The target is DnaJ homolog subfamily B member 9, a co-chaperone of the Hsp70 system, and the binder is an antibody Fv.

Target sequence: MGKDYYNVLGIQKGATEDEIKKAYRKQALRYHPDKNKSPKAEDKFKEIAEAYDVLSDPKKKDVYDRFGEEGTCSVDQTQHVVIKSDE

Starting antibody: VH: QVQLQQSGPGLVKPSQTLSLTCGISGDSVSADDSAWNWLRQSPSRGLEWLGRTYYEDEWHNDYAVSMKSRITINPDTSRNQFSLQLNSVTPEDTAVYYCARAKYYWGSIIGLGFDVWGRGTLVTVSS VL: QSVLTQPPSASGTPGQRVTISCSGSSSNVGSSFVNWYQQVPGKPPKLLIYYDRRRPSGVSDRFSGSKSGTSASLAISGLQSEDEADYYCEAYDYSTRELVFGGGTKLTVL

A model of the two together, with the target as the first chain:
């Protein structure tokens, strides 16, 4: 099962580019390694960065919205789905 | 397509200031999704990140701990470039110096990768 | 001495699969993303892999990245003569607050 990047950022599918950027900044500030020293913050920051890498790029976002991170396509041998950056 | 053009002298005497410039085409030095980095490479120390400059509401700089006392990286929006000044150089500063762009996400201290590089400038520090 | 440890060399024959390791610590490889670069002699490094396993546009799917604990790996499948180059790993280190590199691996295609 792939991650729900919109859920990771705390927003809904259909969010505008500006809403995605603002959501990212809010989450990044909350879990910034300099301000939040817990081990969970590091893992959260990585999740947030991974989500934003996809949702902030129009081409990557379009592929994700159509096909998911393969996790929205289901699949068990595929619980570790990779999105190519040029798709 | 983003391209980086490096300029600056290849020979610097010990104790002087190393000064390099990196011109940007295809992007703006003030773009809110890019950070502008200096790196260097030598046989003895390999690849090293020196620091970066980027714009987000205001200008920010991050420098490697070992360099903080000697390094300055400045943007120049009117010329669309950014510079490196490294003070008090020694022969151990001899290296190929690179400027590089990384995609920048707000608060991004995690390495996003340097996806555009200048061609490199060999700087020799010798008396 | 580089912060991240890579073997100084690796080799393979055309068509084979080669892996290059990158060993770090809990403060770098274990807690942040690993990026990989290819450097052909006389040229600047080229980004191959970022965020542990993502490929930038234009990078062949013969290159793949993976990570387990404090160790990362770059795999090159279908080895070709043009893959002969130096390969570097890179990560952010939370303890020093710097981007750190491996010492590089020279890959020879036999």
């Amino acid at each position: 099962m792939g991650k729900d990047y919109y859920n990771v950022l705390g927003i809904q599918k259909g969010a505008t580019e500006d809403e995605i950027k603002k959501a990212y900044r809010k989450q990044a500030l909350r879990y910034h390694p300099d301000k939040n020293k817990s081990p969970k913050a590091e893992d959260k920051f990585k999740e947030i960065a991974e989500a934003y890498d996809v949702l902030s790029d129009p081409k990557k976002k379009d592929v994700y919205d159509r096909f998911g991170e393969e996790g929205t396509c289901s699949v068990d041998q595929t619980q570790h789905v990779v999105i190519k950056s040029d798709e | 397509q983003v391209q980086l053009q490096q300029s600056g002298p290849g020979l610097v005497k010990p104790s002087q200031t190393l000064s390099l410039t990196c011109g940007i085409s295809g992007d703006s030095v003030s773009a809110d999704d890019s950070a502008w980095n200096w790196l260097r490479q030598s046989p003895s120390r390999g690849l090293e990140w020196l620091g970066r400059t980027y714009y987000e509401d205001e200008w920010h700089n991050d420098y490697a701990v070992s360099m903080k006392s000697r390094i300055t990286i400045n943007p120049d929006t009117s010329r669309n470039q950014f510079s490196l000044q490294l003070n008090s150089v020694t022969p151990e500063d001899t290296a190929v110096y690179y400027c590089a762009r990384a995609k920048y996400y707000w608060g991004s201290i995690i390495g996003l990768g340097f996806d555009v590089w200048g061609r490199g400038t060999l700087v020799t520090v010798s008396s | 001495q580089s912060v991240l440890t890579q073997p100084p060399s690796a080799s393979g024959t055309p068509g084979q699969r080669v892996t290059i390791s990158c060993s770090g610590s809990s403060s770098n490889v274990g807690s942040s993303f690993v990026n990989w670069y290819q450097q052909v002699p006389g040229k600047p490094p080229k980004l191959l892999i970022y965020y542990d396993r993502r490929r930038p546009s234009g990078v062949s799917d013969r290159f793949s990245g993976s990570k387990s604990g404090t160790s990362a790996s770059l795999a090159i499948s279908g080895l070709q003569s043009e893959d002969e180059a130096d390969y570097y790993c890179e990560a952010y280190d939370y303890s020093t607050r710097e981007l750190v590199f491996g010492g590089g691996t020279k890959l020879t295609v036999l």

The site is mostly helical. One stretch carries Lys21, Tyr24, Arg25 and Leu29 and leads into a loop of His32, Pro33 and Asp34. Another runs from Glu42 through Phe45, Lys46 and Glu50 to Asp53. Antibody residues are marked VH or VL and numbered sequentially along each chain, while unmarked residues belong to the target. All structures and binding outcomes here were computed, and none has been tested experimentally.

## Trial 1: VL 33 and 54

VL F33Y/R54I ranked far worse than the starting design. VL Phe33 had rested against Lys46 and Glu50, while VL Arg54 formed a salt bridge with Asp53 and hydrogen bonds to Tyr5 and the Glu50 backbone. The variant could not be placed reliably, but isoleucine can supply none of those polar side-chain links, a plausible cost.

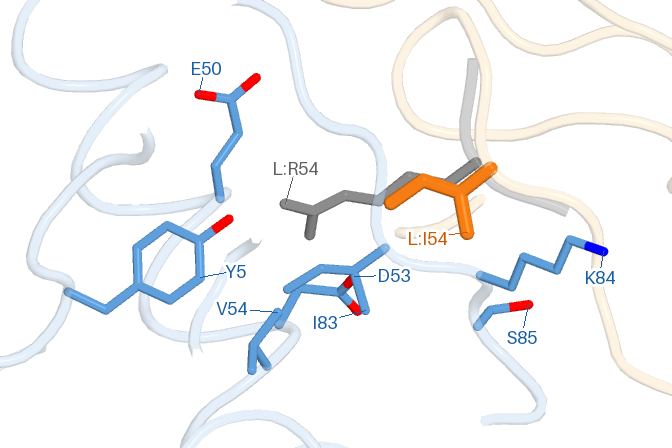
VL R54I overlaid on the earlier pose near Tyr5, Glu50 and Asp53, with the old side chain gray, the new one orange and target residues blue. Dashes in these pictures mark polar contacts in a single prediction; only those that persist from model to model count as bonds in the text.

## Trial 2: VH 109, VL 33 and 94

VH I109V with VL F33L/Y94V underperformed heavily in silico. VH Ile109 and VL Tyr94 had both leaned on Pro33, the tyrosine also reaching Glu42. All three replacements were smaller and may have left too little surface in contact, though no dependable pose emerged to confirm it.

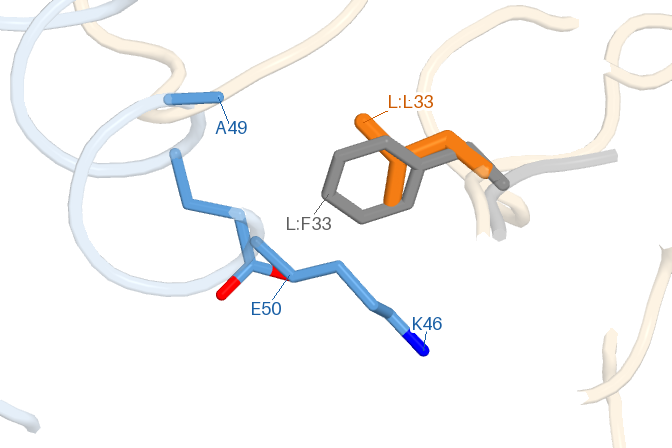
VL F33L overlaid on the earlier pose beside Lys46, Ala49 and Glu50.

## Trial 3: VH 107, VL 32 and 97

VH G107Y with VL S32G/R97K ranked worse. VH Gly107 had made a backbone hydrogen bond to His32, VL Ser32 had grazed Lys46, and VL Arg97 had paired with Asp34. Tyrosine adds considerable bulk and lysine offers fewer hydrogen bonds than arginine, but the uncertain pose left the cause open.

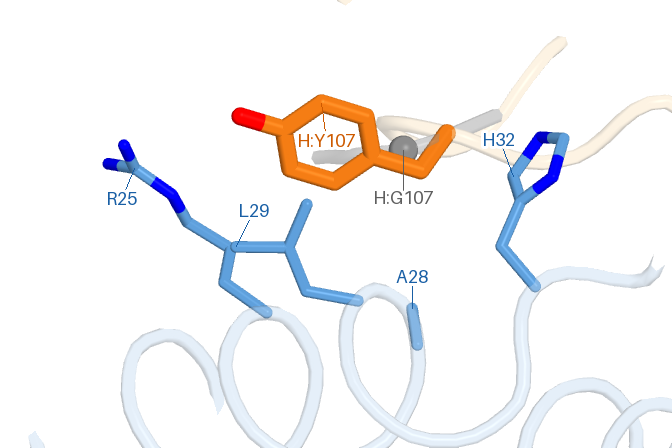
VH G107Y near Arg25, Ala28, Leu29 and His32.

## Trial 4: VH 32, VL 53

Combining VH D32E and VL R53V gave a far worse ranking. VH Asp32 had formed a salt bridge with Lys21, and VL Arg53 had only brushed Glu69. Glutamate keeps the charge at a longer reach, while valine removes a positive charge near an acid. Without a trustworthy pose, the contacts did not explain so large a drop.

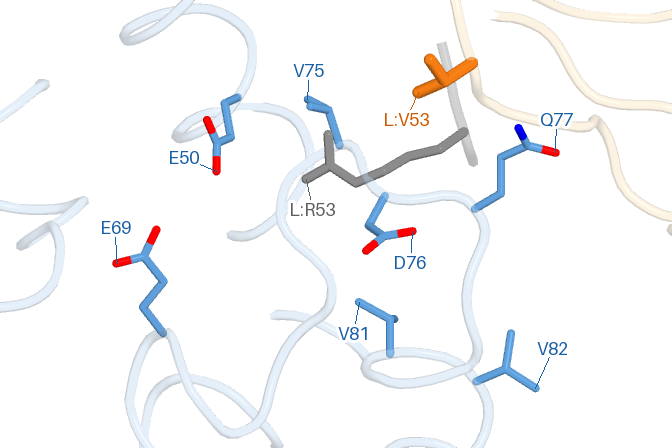
VL R53V with Glu50, Glu69, Asp76 and Gln77.

## Trial 5: VH 32, VL 50

VH D32W with VL Y50R also underperformed by a wide margin, and its placement was uncertain. Tryptophan cannot keep the salt bridge to Lys21. VL Tyr50 had hydrogen-bonded to both Asp53 and Lys60, and an arginine there might suit the acid yet repel the lysine.

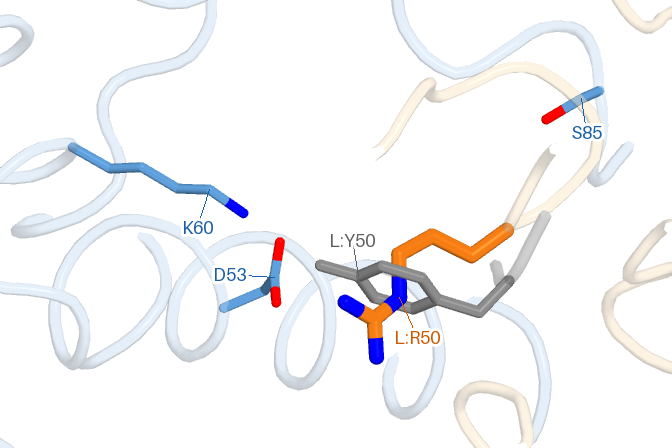
VL Y50R near Asp53 and Lys60.

## Trial 6: VL 51 and 56

VL Y51D/P56D ranked far worse. VL Tyr51 had lain across Ala49, Glu50 and Asp53, whereas VL Pro56 had no lasting contact. No reliable pose was found, but trading a ring for a negative charge beside two acids was probably unfavorable.

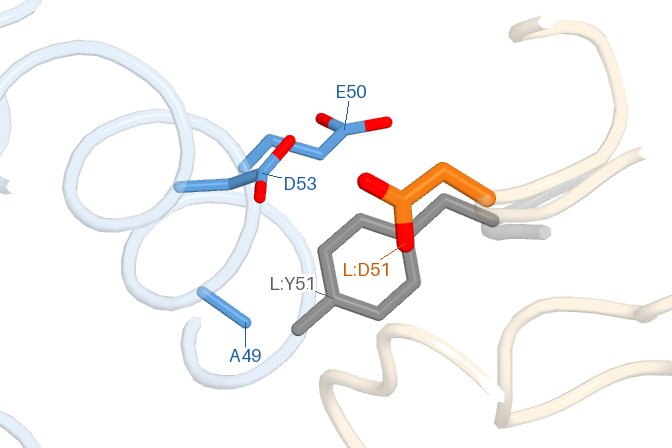
VL Y51D overlaid on the earlier pose by Ala49, Glu50 and Asp53.

## Trial 7: VL 32 and 50

With VL S32G/Y50R, the design fell far below the start in silico and again lacked a convincing placement. Both variants carrying VL Y50R had now fared badly, suggesting that the tyrosine's hydroxyl, able to donate and accept hydrogen bonds, suits the space between Asp53 and Lys60. Neither tested that mutation alone.

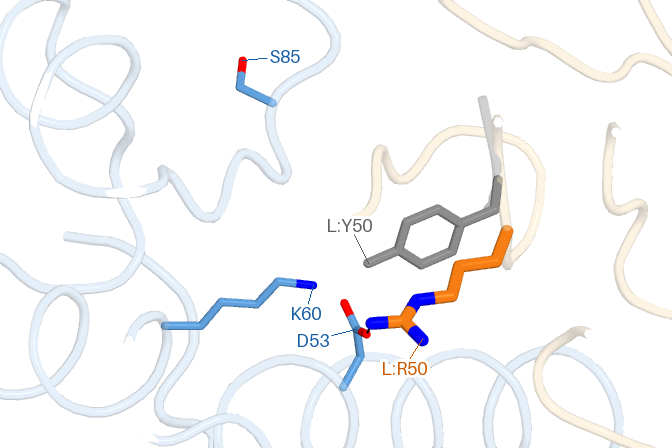
VL Y50R alongside Asp53, Lys60 and Ser85.

## Trial 8: VH 106, VL 31

VH W106F with VL S31P ranked far better and became the best design so far. VH Phe106 kept the tryptophan's backbone hydrogen bond to Tyr24 and its contacts with Arg25 and Leu29. VL Pro31 settled against Glu42, which the serine had only skimmed. The smaller ring may fit the helix more easily, and proline may stiffen its loop, but their contributions could not be separated.

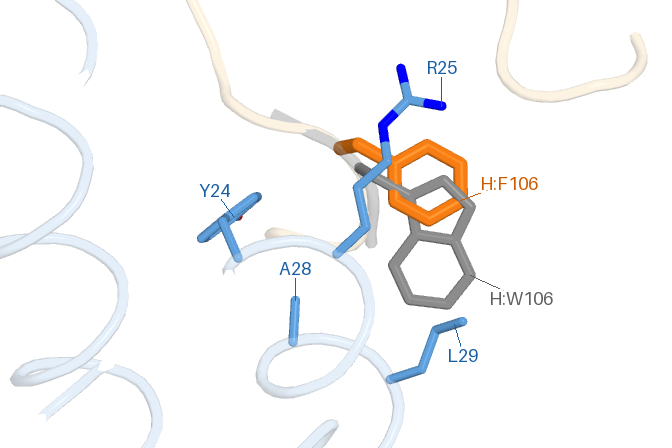
VH W106F against Tyr24, Arg25, Ala28 and Leu29.

## Trial 9: VH 105, VL 32 and 56

VH Y105W with VL S32G/P56V underperformed the new best. VH Trp105 still touched Tyr24 and Tyr52, but lost the tyrosine's hydrogen bonds to Asp53 and, through the backbone, Tyr24. Contacts at the two VL positions were unchanged, which points to the lost polar links as a likely cause.

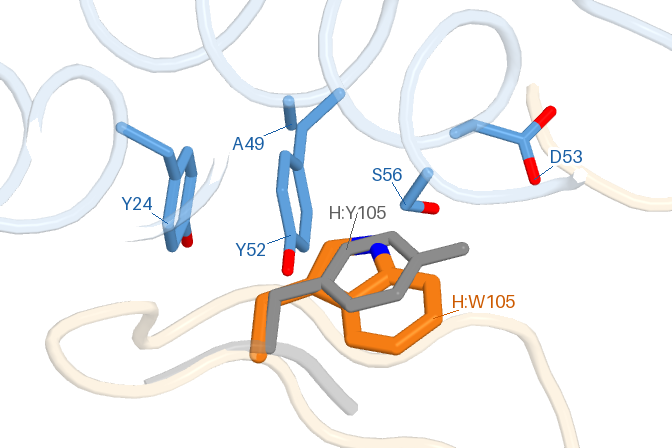
VH Y105W among Tyr24, Tyr52 and Asp53.

## Trial 10: VH 107, VL 96

VH G107L with VL T96I ranked about level with the best design so far and was not kept. VH Gly107 had only lightly touched His32 and Phe45, whereas leucine nestled against Ala28, Leu29 and His32. VL 96 made no steady contact either way. The added packing brought no evident gain in this pairing.

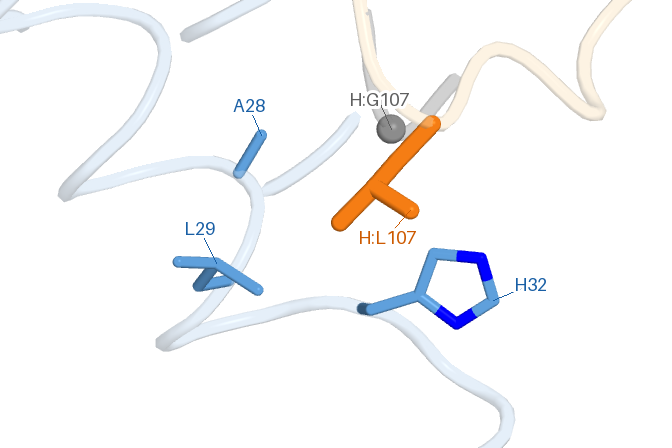
VH G107L beside Ala28, Leu29 and His32.

## Trial 11: VH 29, 107 and 112

VH V29I/G107L/L112H outperformed the best design so far in silico, and all three mutations were carried forward. VH Leu107 covered the same patch as before, now with a backbone hydrogen bond to His32. VH His112 hydrogen-bonded to Asp53, which the leucine had scarcely reached, and VH Ile29 had no steady target contact. Since VH G107L had not helped in the previous trial, a polar partner for Asp53 is an attractive explanation, though it was not isolated.

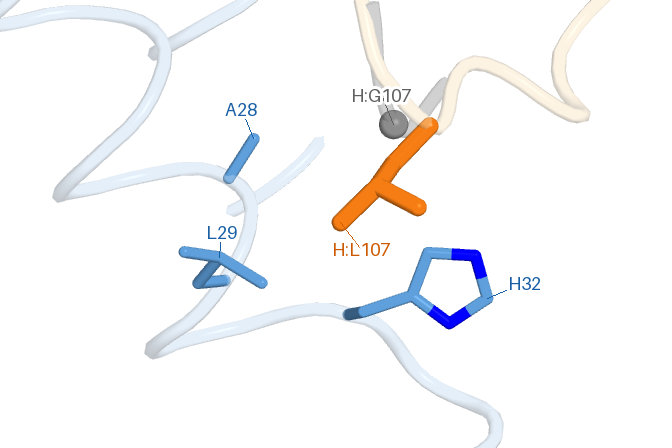
VH G107L with Ala28, Leu29 and His32 around it.

## Trial 12: VH 105, VL 57 and 97

VH Y105D with VL S57W/R97V ranked far worse. VH Asp105 hydrogen-bonded to Tyr24 but gave up Tyr52 and Asp53. VL Trp57 lost the serine's contacts with Asp76 and Gln77, and VL Val97 lost the salt bridge to Asp34. The pose shifted, separating VH Phe106 from Tyr24 and loosening VH Leu107 from His32. A new contact between VL Phe33 and Ala49 apparently could not compensate.

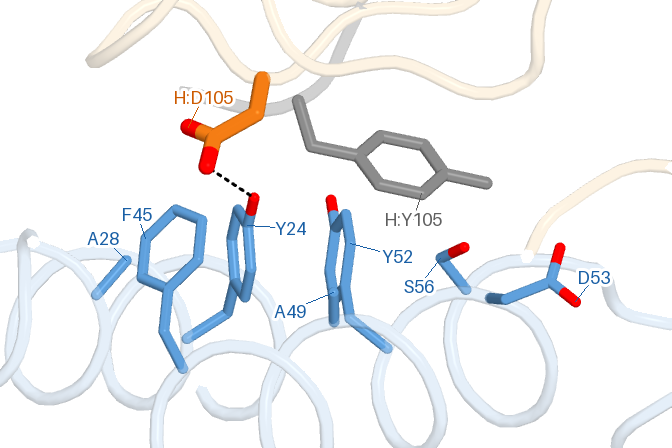
VH Y105D near Tyr24, Tyr52 and Asp53.

## Trial 13: VH 106, VL 53 and 94

A large drop in rank followed VH F106W with VL R53L/Y94I, and no pose could be trusted. Besides restoring the bulkier ring, this variant removed VL Arg53, by now in a salt bridge with Glu69, and the tyrosine covering Pro33 and Glu42. Any of the three could have contributed.

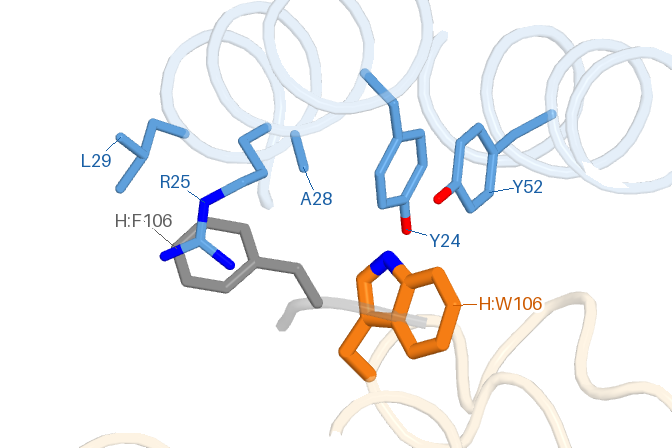
VH F106W overlaid on the earlier pose by Tyr24, Arg25 and Leu29.

## Trial 14: VH 106 and 108, VL 94

VH F106L/S108G with VL Y94K underperformed in silico. VH Leu106 touched Tyr24, Arg25 and Ala28 but lost Leu29 and the backbone hydrogen bond, and VH Gly108 lost the serine's faint contacts. VL Lys94 gained a salt bridge to Glu42 while leaving Pro33. The pose moved, parting VH Tyr105 from Asp53 and VL Arg53 from Glu69, so the new charge pair seems to have been a poor trade.

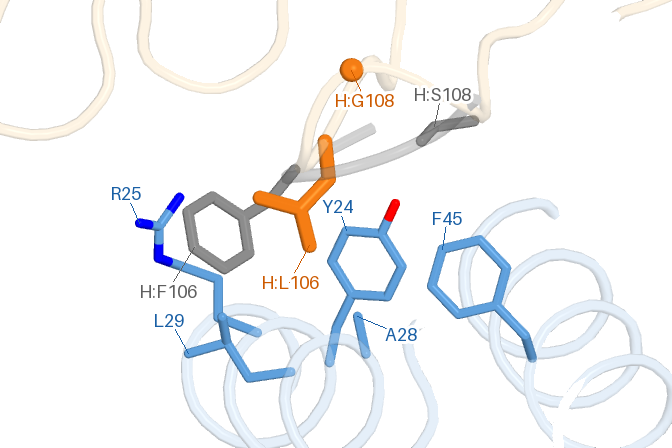
VH F106L/S108G near Tyr24, Arg25, Ala28, Leu29 and Phe45.

## Trial 15: VH 108 and 109, VL 31

VH S108T/I109F with VL P31A ranked worse. VH Thr108 gained a hydrogen bond to Tyr24 and packing against Phe45. However, VH Phe109 lost the isoleucine's light touch on His32 and Phe45, and VL Ala31 only grazed Glu42. Losing the proline's contact or rigidity may have outweighed the gains.

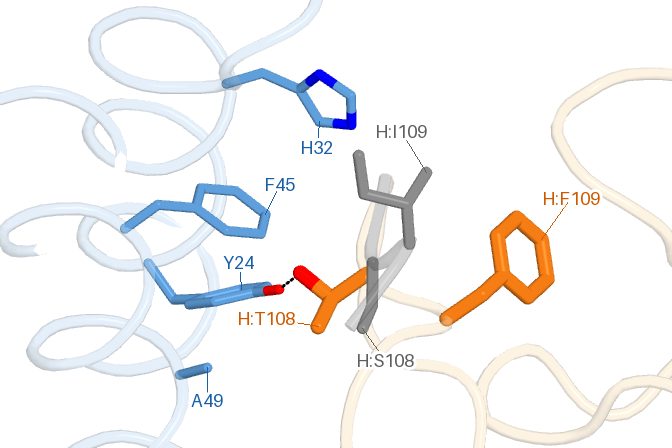
VH S108T/I109F near Tyr24, His32 and Phe45.

## Trial 16: VH 107, VL 33 and 51

VH L107I with VL F33W/Y51K underperformed badly and could not be positioned with confidence. Isoleucine branches closer to the backbone than leucine, and tryptophan needs more room beside Lys46 and Glu50. Lysine complements nearby acids but lacks the flat face VL Tyr51 had laid on the helix. Shape may therefore have mattered more than charge.

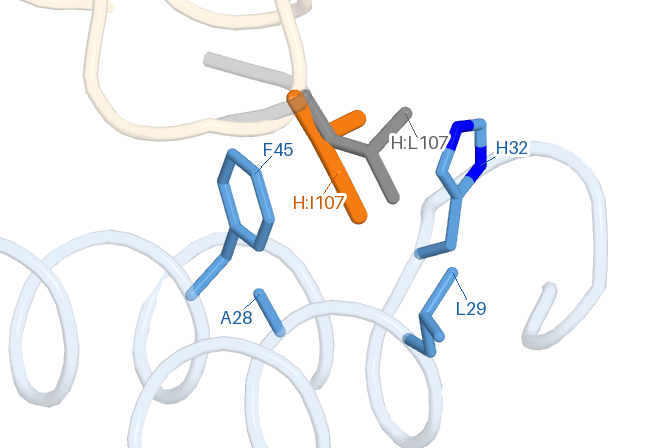
VH L107I beside Ala28, Leu29, His32 and Phe45.

## Trial 17: VH 110, VL 54 and 57

VH I110V with VL R54N/S57T ranked worse. VH Val110 lost the isoleucine's hold on Phe45 and Lys46. VL Asn54 only brushed Asp53, in place of the arginine's network with Tyr5, Glu50 and Asp53. VL Thr57 lost Asp76 and Gln77, and VL Tyr50 no longer rested on Asp53. Even the conservative swaps shed contacts, suggesting a close fit.

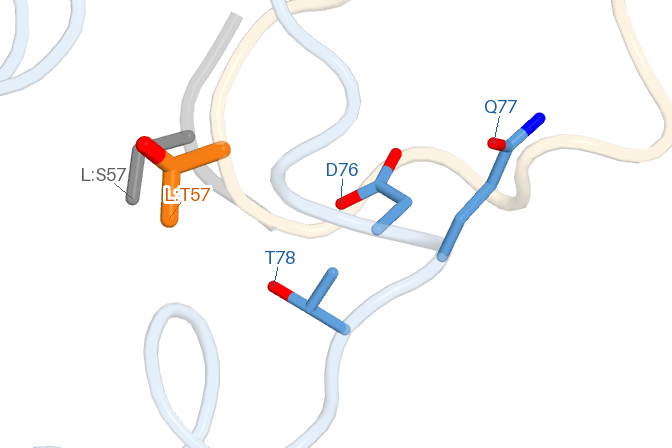
VL S57T near Asp76, Gln77 and Thr78.

## Trial 18: VH 107, VL 31

Reverting two positions with VH L107G and VL P31S underperformed the best design so far. Glycine gave up the packing on Ala28, Leu29 and His32 and the backbone hydrogen bond, while serine made only glancing contact with Glu42 and Lys46. At least one of the two replaced residues appears to help.

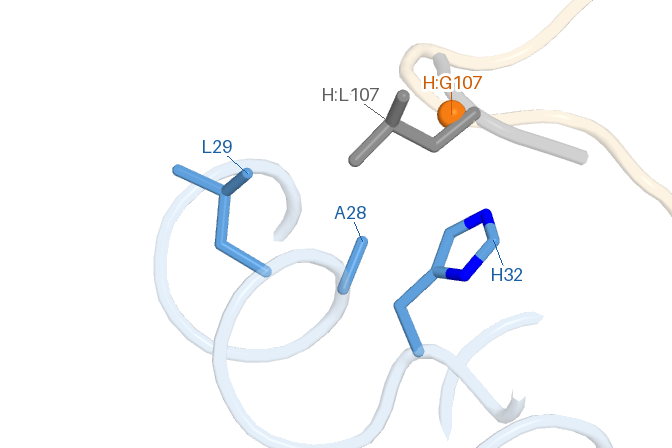
VH L107G next to Ala28, Leu29 and His32.

## What the predictions favor

The overall best came from trial 11, carrying VH V29I/W106F/G107L/L112H and VL S31P. It ranked far better than the start, with a moderately confident predicted interface.

Final antibody: VH: QVQLQQSGPGLVKPSQTLSLTCGISGDSISADDSAWNWLRQSPSRGLEWLGRTYYEDEWHNDYAVSMKSRITINPDTSRNQFSLQLNSVTPEDTAVYYCARAKYYFLSIIGHGFDVWGRGTLVTVSS VL: QSVLTQPPSASGTPGQRVTISCSGSSSNVGPSFVNWYQQVPGKPPKLLIYYDRRRPSGVSDRFSGSKSGTSASLAISGLQSEDEADYYCEAYDYSTRELVFGGGTKLTVL

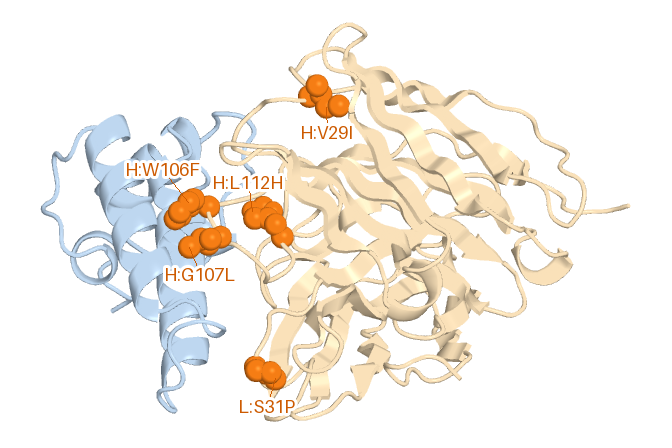
The final complex, with the target pale blue, the antibody pale orange and the mutated side chains as orange spheres.

The predictions favor a VH loop that fits closely against the helices: tyrosine at VH 105 spanning Tyr24, Tyr52 and Asp53, phenylalanine at VH 106 along Arg25 and Leu29, leucine at VH 107 beside His32, and isoleucine at VH 110 against Phe45. Rings at VL Pro31, Phe33, Tyr51 and Tyr94 cover the stretch from Glu42 to Asp53, along with Pro33.

Asp53 is the polar hub, met by VH Tyr105 and His112 and VL Tyr50 and Arg54. Around it, the models favor keeping VH Asp32 opposite Lys21, VL Arg53 opposite Glu69, VL Arg97 opposite Asp34, and a small hydroxyl at VL 57 for Asp76.

They argue against replacing the interface tyrosines with charged residues, placing acids near Glu50 and Asp53, removing the paired arginines, or enlarging rings that already fit. Because every trial combined mutations, these preferences are firmer as a pattern than at any single position.